# A Nanobody Against Ribosome-Binding Factor A, Position by Position

The target is ribosome-binding factor A from *Halorhodospira halophila*.

Target sequence: MAKDYPRSRRIAEQLRRELAEVIRDDVDDPRVGSVTISEVQVSRDLAHATVYVTVLGAEAAEAQAGIDILNKAHGFLRSQVARRIRAKRTPSLRFLHDTAFDRGARLSALIDEVAPPPADDEPSKE

Starting nanobody, with each chain numbered sequentially as shown: EVQLQASGGGFVQPGGSLRLSCAASGATLSDYVVGWFRQAPGKEREFVSAISWGDIRMHYYADSVKGRFTISRDNSKNTVYLQMNSLRAEDTATYYCAWGLDDLIDEDKLYWGQGTQVTVSS

Modelled complex:
Amino acid sequence: MAKDYPRSRRIAEQLRRELAEVIRDDVDDPRVGSVTISEVQVSRDLAHATVYVTVLGAEAAEAQAGIDILNKAHGFLRSQVARRIRAKRTPSLRFLHDTAFDRGARLSALIDEVAPPPADDEPSKE
Amino acid sequence: EVQLQASGGGFVQPGGSLRLSCAASGATLSDYVVGWFRQAPGKEREFVSAISWGDIRMHYYADSVKGRFTISRDNSKNTVYLQMNSLRAEDTATYYCAWGLDDLIDEDKLYWGQGTQVTVSS
Repeated sequence: MAKDYPRSRRIAEQLRRELAEVIRDDVDDPRVGSVTISEVQVSRDLAHATVYVTVLGAEAAEAQAGIDILNKAHGFLRSQVARRIRAKRTPSLRFLHDTAFDRGARLSALIDEVAPPPADDEPSKE
Repeated sequence: EVQLQASGGGFVQPGGSLRLSCAASGATLSDYVVGWFRQAPGKEREFVSAISWGDIRMHYYADSVKGRFTISRDNSKNTVYLQMNSLRAEDTATYYCAWGLDDLIDEDKLYWGQGTQVTVSS
């Protein structure tokens, strides 16, 4: 298998920690609600981060309204994270609602990546 | 031409309070991210606080001022404020306001106002 973790996984875990603190401490817009970061995915070129979030006690439409505000303010949030980690290169941020449906789609894509092909082929394990 | 005017500095005893103002002409400040920075003699300029655009309520404080300083915006006066409470001698500096389109990461791309002096001494 190609490496599954080094720089992008380390950056994703650092972003997860720092963004959680920034959102908790620095975001007081009531429309955003009680955001929890469930997963951060950083692209292989380290330029882009997708941040999956849930919103405690919010229905899907209400949660999405808060997430839209986080996305409008993505540059502001990025700059605060960059100051915390003192990195000159911090990935751009994109926030997505982590619904059960979307989580299922990500799991299905992961299963297809590692699952054996149809019966006349052997799976590739890497 | 856009001009930023920082004001409200002065002399104050430790534990006192001051309110700084950053007023703009030639631009609508609510369209921008606005930040406060400070520089003491012999030290590098340091970030103090920032406030987001428009009606989005996000603001950020450096750890050294968190809990003591409050940034706010009055869009009807096109002005951003920094309320400084429980002032300490180490808060003595020239304070600058600056604004940027998306973020405050690249300070060379920001628009800067003239500074206002804050002196905290017993």

Every structure and every verdict on binding below is computed from a modelled interface; none has been measured.

## Isoleucine 56, Methionine 58 and the CDR3 Loop

The starting nanobody serves as the first parent. The first mutant carries isoleucine 56 to aspartate in CDR2 and leucine 104 to tyrosine in CDR3. In the parent, Ile56 lies against the target's Ile69 and Ala73, while the backbone of Leu104 hydrogen-bonds to the target's Arg83. The mutant is much less likely to bind, by the model, and the parent stands. The new side chains cannot be placed reliably, so their contacts stay unknown. Asp56 probably suffers from putting a charge against a nonpolar patch, though Tyr104 may share the blame.

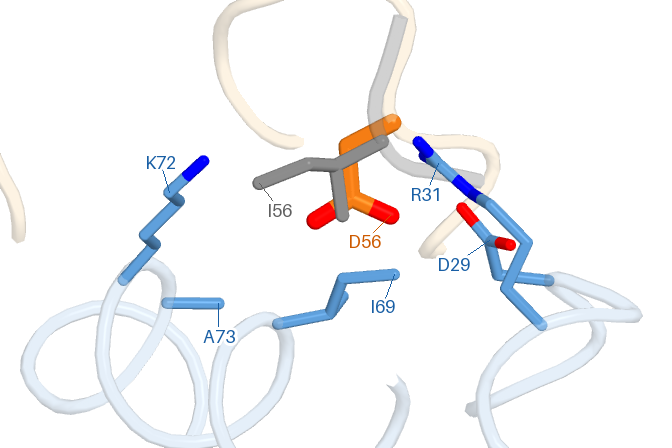
Isoleucine 56 to aspartate, laid onto the parent's pose, with the old side chain in gray, the new one in orange and the target's residues, including Ile69, Lys72 and Ala73, in blue. Here and below, any dashes link polar atoms that lie close in one sampled model; the text counts only contacts that most of the models share.

The next mutant pairs isoleucine 51 to leucine with isoleucine 56 to valine, both in CDR2. Ile51 only grazes the target's Phe76; Ile56 is the residue resting on Ile69 and Ala73. By the model this mutant is less likely to bind, and neither replacement is kept. Leu51 still only grazes Phe76, while Val56 touches the target's Ile69 and Lys72 but no longer Ala73. Valine is smaller than isoleucine, so it may simply fill less of the space.

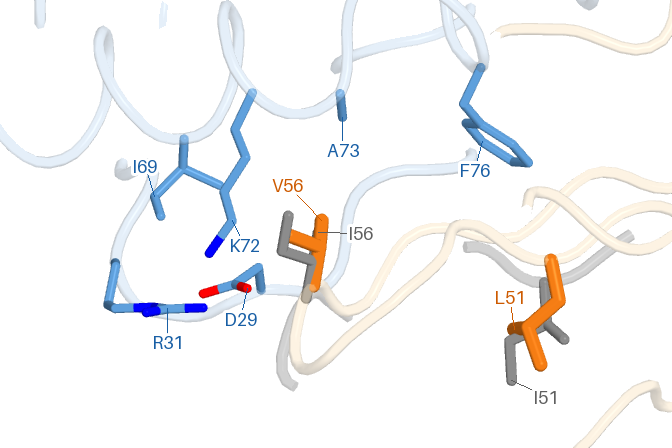
Isoleucine 56 to valine and isoleucine 51 to leucine, beside the target's Ile69, Lys72, Ala73 and Phe76.

Aspartate 55 to glycine, in CDR2, now joins aspartate 103 to tyrosine, in CDR3. The parent's Asp55 makes a salt bridge with the target's Arg31, and its backbone also hydrogen-bonds to that residue. Asp103 sits against the target's Gly75. The model rates the pair much less likely to bind, so both aspartates stay. It gives no trustworthy contacts for the new residues. Glycine cannot form the salt bridge, which is a plausible part of the loss; the share due to Tyr103 is unknown.

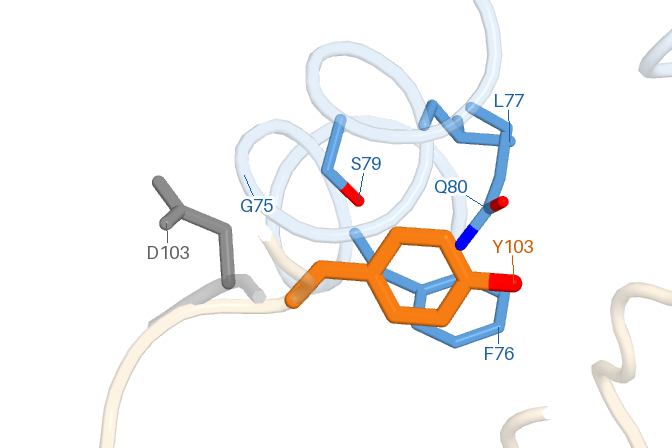
Aspartate 103 to tyrosine, laid onto the parent's pose, near the target's Gly75, Phe76 and Ser79.

Methionine 58 to leucine, in CDR2, is combined with leucine 104 to phenylalanine, in CDR3. Met58 reaches more of the target than most binder residues do, touching Val27, Leu70, Ala73, Phe76 and Leu77. Leu104 contributes its backbone hydrogen bond to Arg83. This mutant is less likely to bind, by the model, and the parent is unchanged. Neither new side chain has a dependable position. Leucine is nonpolar like methionine but differently shaped, so a poorer fit at 58 is possible, as is a clash of the larger Phe104.

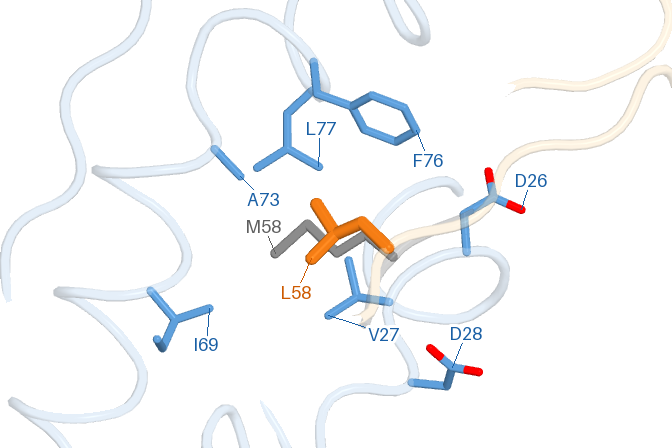
Methionine 58 to leucine, among the target's Val27, Ala73, Phe76 and Leu77.

## CDR2 Over the Target's Phenylalanine 76

Serine 52 to aspartate, in CDR2, is made together with glutamate 107 to leucine, in CDR3. Ser52 rests on the target's Phe76, whereas Glu107 has no steady contact with the target. The result is a mutant much less likely to bind, by the model, and it is set aside. Its contacts cannot be read with any confidence. Since Glu107 touches nothing steadily, Asp52 is the easier suspect: a charge placed against an aromatic ring is usually unfavorable. The pair does not prove it.

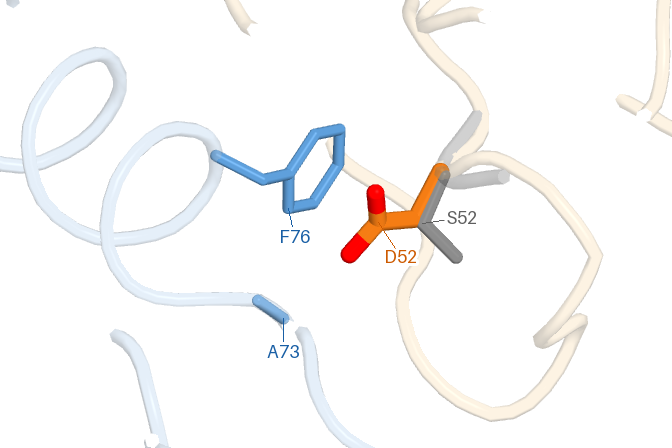
Serine 52 to aspartate, laid onto the parent's pose, beside the target's Ala73 and Phe76.

Another mutant has methionine 58 to arginine and aspartate 102 to alanine. Met58 covers the nonpolar group around the target's Phe76, and Asp102, in CDR3, shares a backbone-to-backbone hydrogen bond with Phe76 itself. By the model it is much less likely to bind, and the parent carries on. No reliable arrangement emerges for Arg58 or Ala102. A positive charge among the nonpolar side chains that surround position 58 is a likely cause, but the two replacements are not separated.

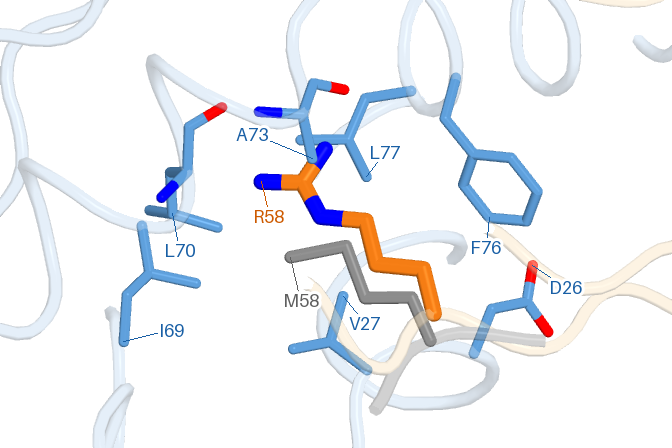
Methionine 58 to arginine, laid onto the parent's pose, near the target's Val27, Leu70, Phe76 and Leu77.

Next come serine 52 to phenylalanine and isoleucine 56 to arginine. Ser52 is the small residue on the target's Phe76; Ile56 lies on Ile69 and Ala73. The model finds this mutant much less likely to bind, and both old residues remain. Where the new side chains settle is unclear. Arg56 would bring a charge to a largely nonpolar patch, with the target's positive Lys72 nearby, while Phe52 is far bulkier than serine. Either could be at fault.

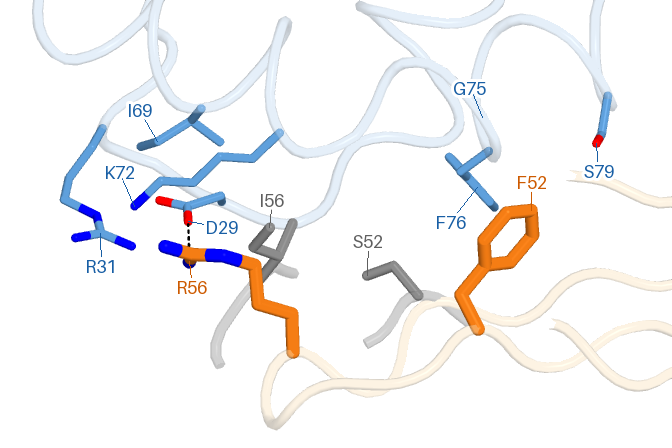
Isoleucine 56 to arginine and serine 52 to phenylalanine, with the target's Ile69, Lys72 and Phe76.

Two neighbors change in the following mutant: arginine 57 to histidine and methionine 58 to tryptophan. Arg57 forms backbone-to-backbone hydrogen bonds with the target's Asp28 and Asp29 and also lies against them and Pro30. Met58 fills the nonpolar site beside it. This mutant, too, is much less likely to bind, by the model, and is not carried forward. With no dependable contacts for either residue, the cause stays open; the bulk of Trp58 may be too much for the space methionine occupies.

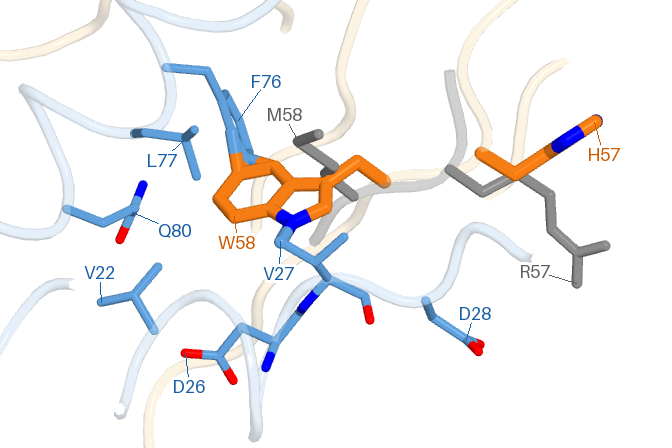
Methionine 58 to tryptophan and arginine 57 to histidine, beside the target's Val27, Asp28, Phe76 and Leu77.

Isoleucine 51 to valine is paired with methionine 58 to glutamate. Ile51 has only a marginal contact with the target's Phe76, in contrast to the broad nonpolar contact of Met58. The mutant is much less likely to bind, by the model, leaving the parent in place. The new contacts cannot be resolved. Glu58 is the more probable cause, because it would set a negative charge among nonpolar residues, whereas Val51 is a modest change at a peripheral position.

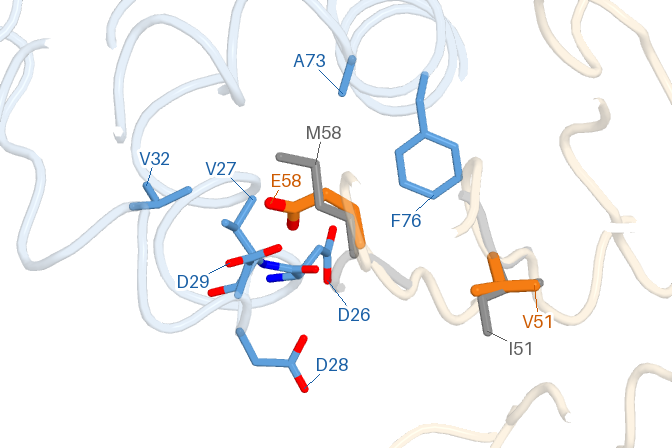
Methionine 58 to glutamate and isoleucine 51 to valine, laid onto the parent's pose, near the target's Val27, Ala73 and Phe76.

## The Acidic Loop and the Basic Helix

This mutant combines serine 52 to glycine with arginine 57 to asparagine. Ser52 sits on the target's Phe76; Arg57 holds the loop containing Asp28 and Asp29. It proves less likely to bind, by the model, and the parent is retained. Gly52 now only skims Phe76. Asn57 keeps the backbone hydrogen bonds to Asp28 and Asp29 but leaves Pro30. Elsewhere, the binder's Asp55 gains a salt bridge with the target's Lys72, and Met58 loses Leu77. Glycine's missing side chain may explain the weaker contact at Phe76.

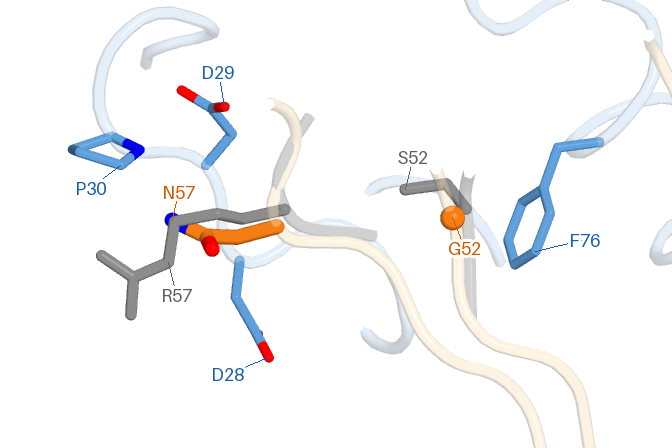
Arginine 57 to asparagine and serine 52 to glycine, with the target's Asp28, Asp29, Pro30 and Phe76.

Aspartate 55 to lysine comes with methionine 58 to glutamate. Asp55 pairs with the target's positive Arg31, and Met58 occupies the nonpolar site around Phe76. By the model, the mutant is much less likely to bind; the parent keeps both residues. No contacts can be assigned with confidence. Both replacements look unfavorable on charge: Lys55 would face Arg31 with a like charge, and Glu58 would again sit among nonpolar side chains.

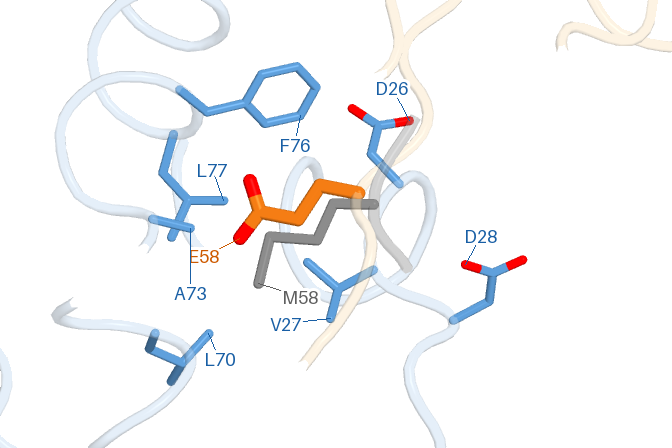
Methionine 58 to glutamate, laid onto the parent's pose, among the target's Val27, Leu70, Phe76 and Leu77.

In CDR3, aspartate 103 to threonine is joined by glutamate 107 to arginine. Asp103 rests against the target's Gly75, and Glu107 lacks a steady partner. The model judges the mutant less likely to bind, so neither replacement stays. Thr103 does gain a hydrogen bond to the target's Ser79, but Arg107 comes close to the target's Arg83, and the binder's Trp53 loses Ala73. Repulsion between the two arginines may outweigh the new hydrogen bond.

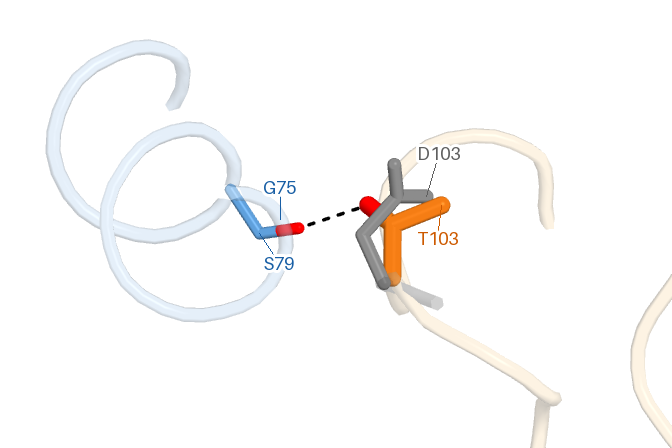
Aspartate 103 to threonine, beside the target's Gly75 and Ser79.

Methionine 58 to glutamine now accompanies leucine 104 to phenylalanine, the same CDR3 replacement seen earlier beside Leu58. Met58 and Leu104 make their usual contacts in the parent, with the nonpolar site and Arg83 respectively. This mutant is much less likely to bind, by the model, and the parent stands. Its side chains have no settled placement. With Phe104 present in both mutants, the comparison is useful: Gln58 fares worse than Leu58, consistent with a polar group being poorly suited to this nonpolar site.

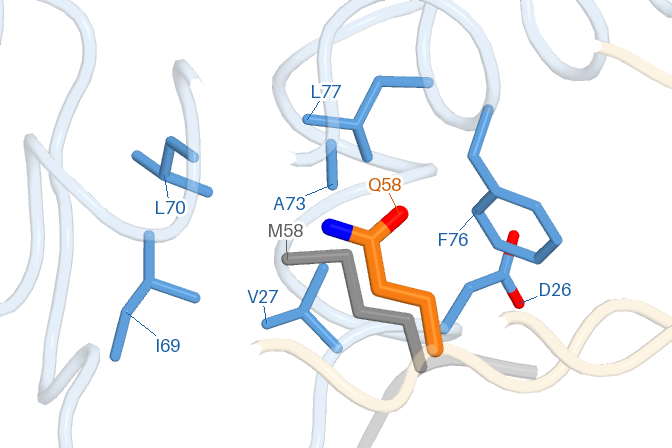
Methionine 58 to glutamine, laid onto the parent's pose, near the target's Val27, Leu70, Ala73 and Phe76.

## From Alanine 50 to Arginine 57

Tryptophan 53 to serine and arginine 57 to asparagine are made together in CDR2. Trp53 lies over the target's Ala73 and Phe76, and Arg57 binds the Asp28 and Asp29 loop. The mutant is about as likely to bind, by the model, so there is no gain to carry forward. Ser53 has no steady contact. Asn57 preserves the backbone hydrogen bonds and adds one to Asp28, which may offset the lost aromatic contact.

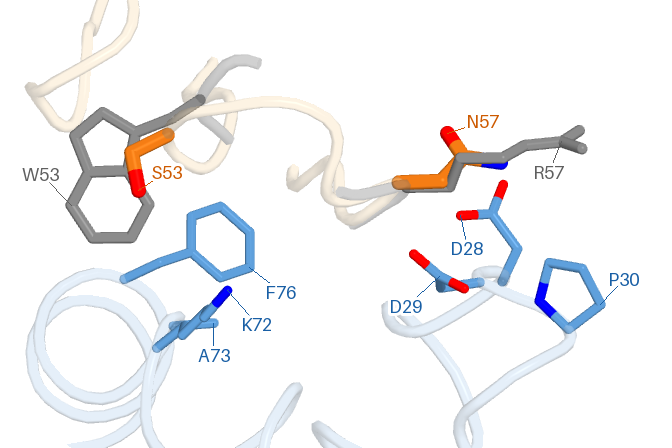
Arginine 57 to asparagine and tryptophan 53 to serine, with the target's Asp28, Asp29, Ala73 and Phe76.

Arginine 57 to glutamate is tried with methionine 58 to glutamate. Arg57 sits beside the target's two aspartates; Met58 lies in the nonpolar site. The mutant is much less likely to bind, by the model, and the parent is untouched. The new contacts are too uncertain to describe. Glu57 would bring a negative charge toward Asp28 and Asp29, and Glu58 is in the same difficulty as before, so both may contribute.

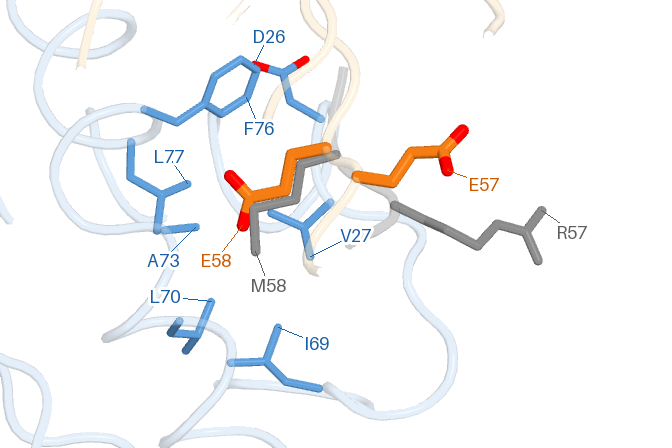
Methionine 58 to glutamate and arginine 57 to glutamate, laid onto the parent's pose, near the target's Asp26, Val27, Phe76 and Leu77.

Two small residues become large in the next mutant: alanine 50 to tyrosine and serine 52 to tyrosine. Both old residues lie against the target's Phe76. By the model the mutant is much less likely to bind, and the small pair is kept. No reliable contacts are available for the tyrosines. Crowding is the simplest explanation, since two bulky rings would replace two short side chains.

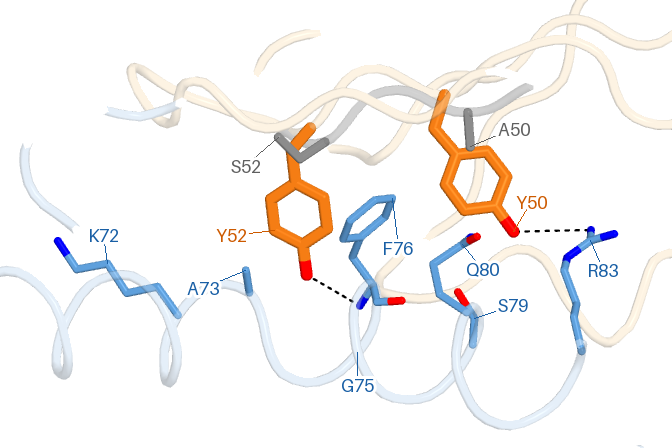
Alanine 50 to tyrosine and serine 52 to tyrosine, beside the target's Ala73, Gly75, Phe76 and Arg83.

## CDR1, CDR2 and the Far Side of CDR3

Valine 33 to leucine, in CDR1, is combined with tryptophan 53 to tyrosine, in CDR2. Val33 touches the target's Phe76; Trp53 touches Ala73 and Phe76. This mutant is much more likely to bind, by the model, and becomes the new parent with both replacements. Leu33 reaches Gly75 as well as Phe76, while Tyr53 keeps only Ala73. The binder's Tyr60 gains a hydrogen bond to the target's Arg84, but Ala50 and Asp102 lose their contacts with Phe76. Leucine's extra length may help, yet the contacts do not fully explain so large a gain or divide it between the two.

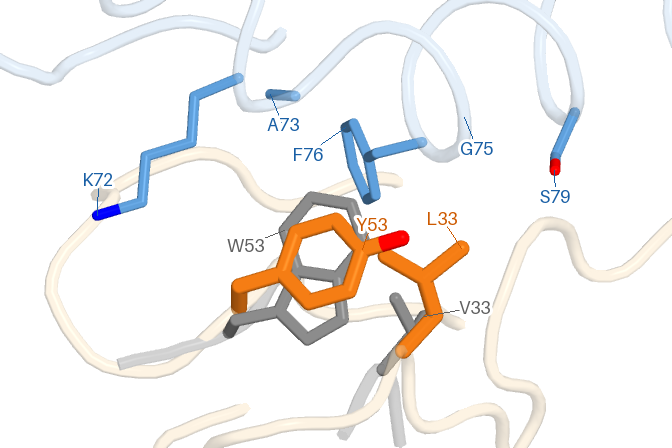
Tryptophan 53 to tyrosine and valine 33 to leucine, with the target's Ala73, Gly75 and Phe76.

On this parent, arginine 57 to serine is paired with isoleucine 105 to leucine in CDR3. Arg57 holds the Asp28 and Asp29 loop, and Ile105 lies against the target's Arg78, Ser79 and Ala82. The mutant is more likely to bind, by the model, and both replacements are kept. Ser57 retains the backbone hydrogen bonds and adds one to Asp28; Leu105 keeps all three of its neighbors. Ala50 regains Phe76, and Tyr53 moves from Ala73 to Lys72. A short polar side chain seems to suit position 57, though the gain cannot be credited to either replacement alone.

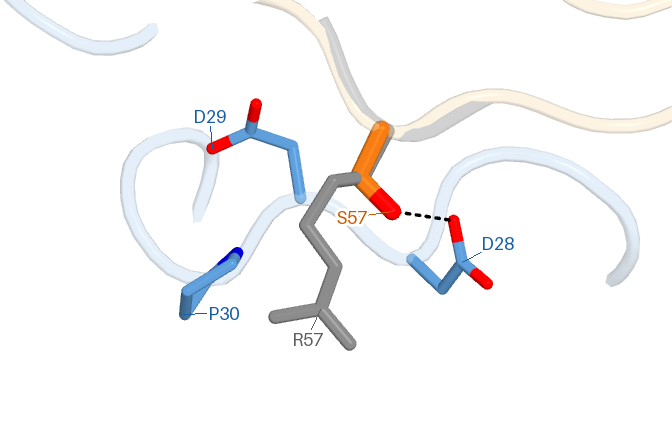
Arginine 57 to serine, beside the target's Asp28, Asp29 and Pro30.

## The Interface as a Whole

The best design carries Leu33, Tyr53, Ser57 and Leu105, and is much more likely to bind than the starting nanobody, by the model.

Best design: EVQLQASGGGFVQPGGSLRLSCAASGATLSDYLVGWFRQAPGKEREFVSAISYGDISMHYYADSVKGRFTISRDNSKNTVYLQMNSLRAEDTATYYCAWGLDDLLDEDKLYWGQGTQVTVSS

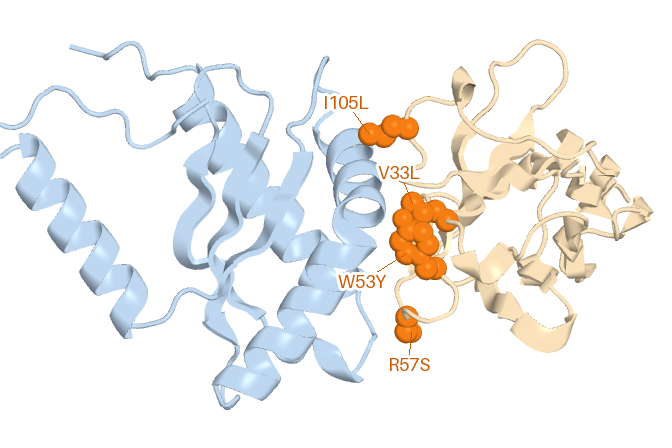
The whole complex, with the target in pale blue, the binder in pale orange and the side chains that differ from the start as orange spheres.

The predictions favor a binder that covers the target's Phe76 with nonpolar or small residues. Position 58 carries much of this contact and favors methionine: leucine loses less than glutamine beside the same partner, and arginine, glutamate and tryptophan appear only in much weaker pairs. Position 56 favors isoleucine over valine, aspartate or arginine, although every test included a second replacement. Positions 50 and 52 appear to want small side chains, with serine preferred to glycine at 52. Leucine at 33 and tyrosine at 53 are favored as a pair.

Around this center, charge matters. Position 55 favors aspartate, which in the best design has a salt bridge with the target's Lys72 and a backbone hydrogen bond to Arg31. Asp103 likewise has a salt bridge with Arg78. At 57, the backbone hydrogen bonds to the acidic loop survive with serine or asparagine, so arginine's charge seems dispensable; glutamate is best avoided. Leucine is favored at 105, with isoleucine making the same contacts. Leucine is also the safer choice at 104, where tyrosine and phenylalanine occur only in weaker pairs.

The main things to avoid, then, are charges in the nonpolar center, bulk at 50 and 52, and added positive charge facing the target's basic helix. Because every mutant combines two replacements, these remain predicted preferences, not isolated effects.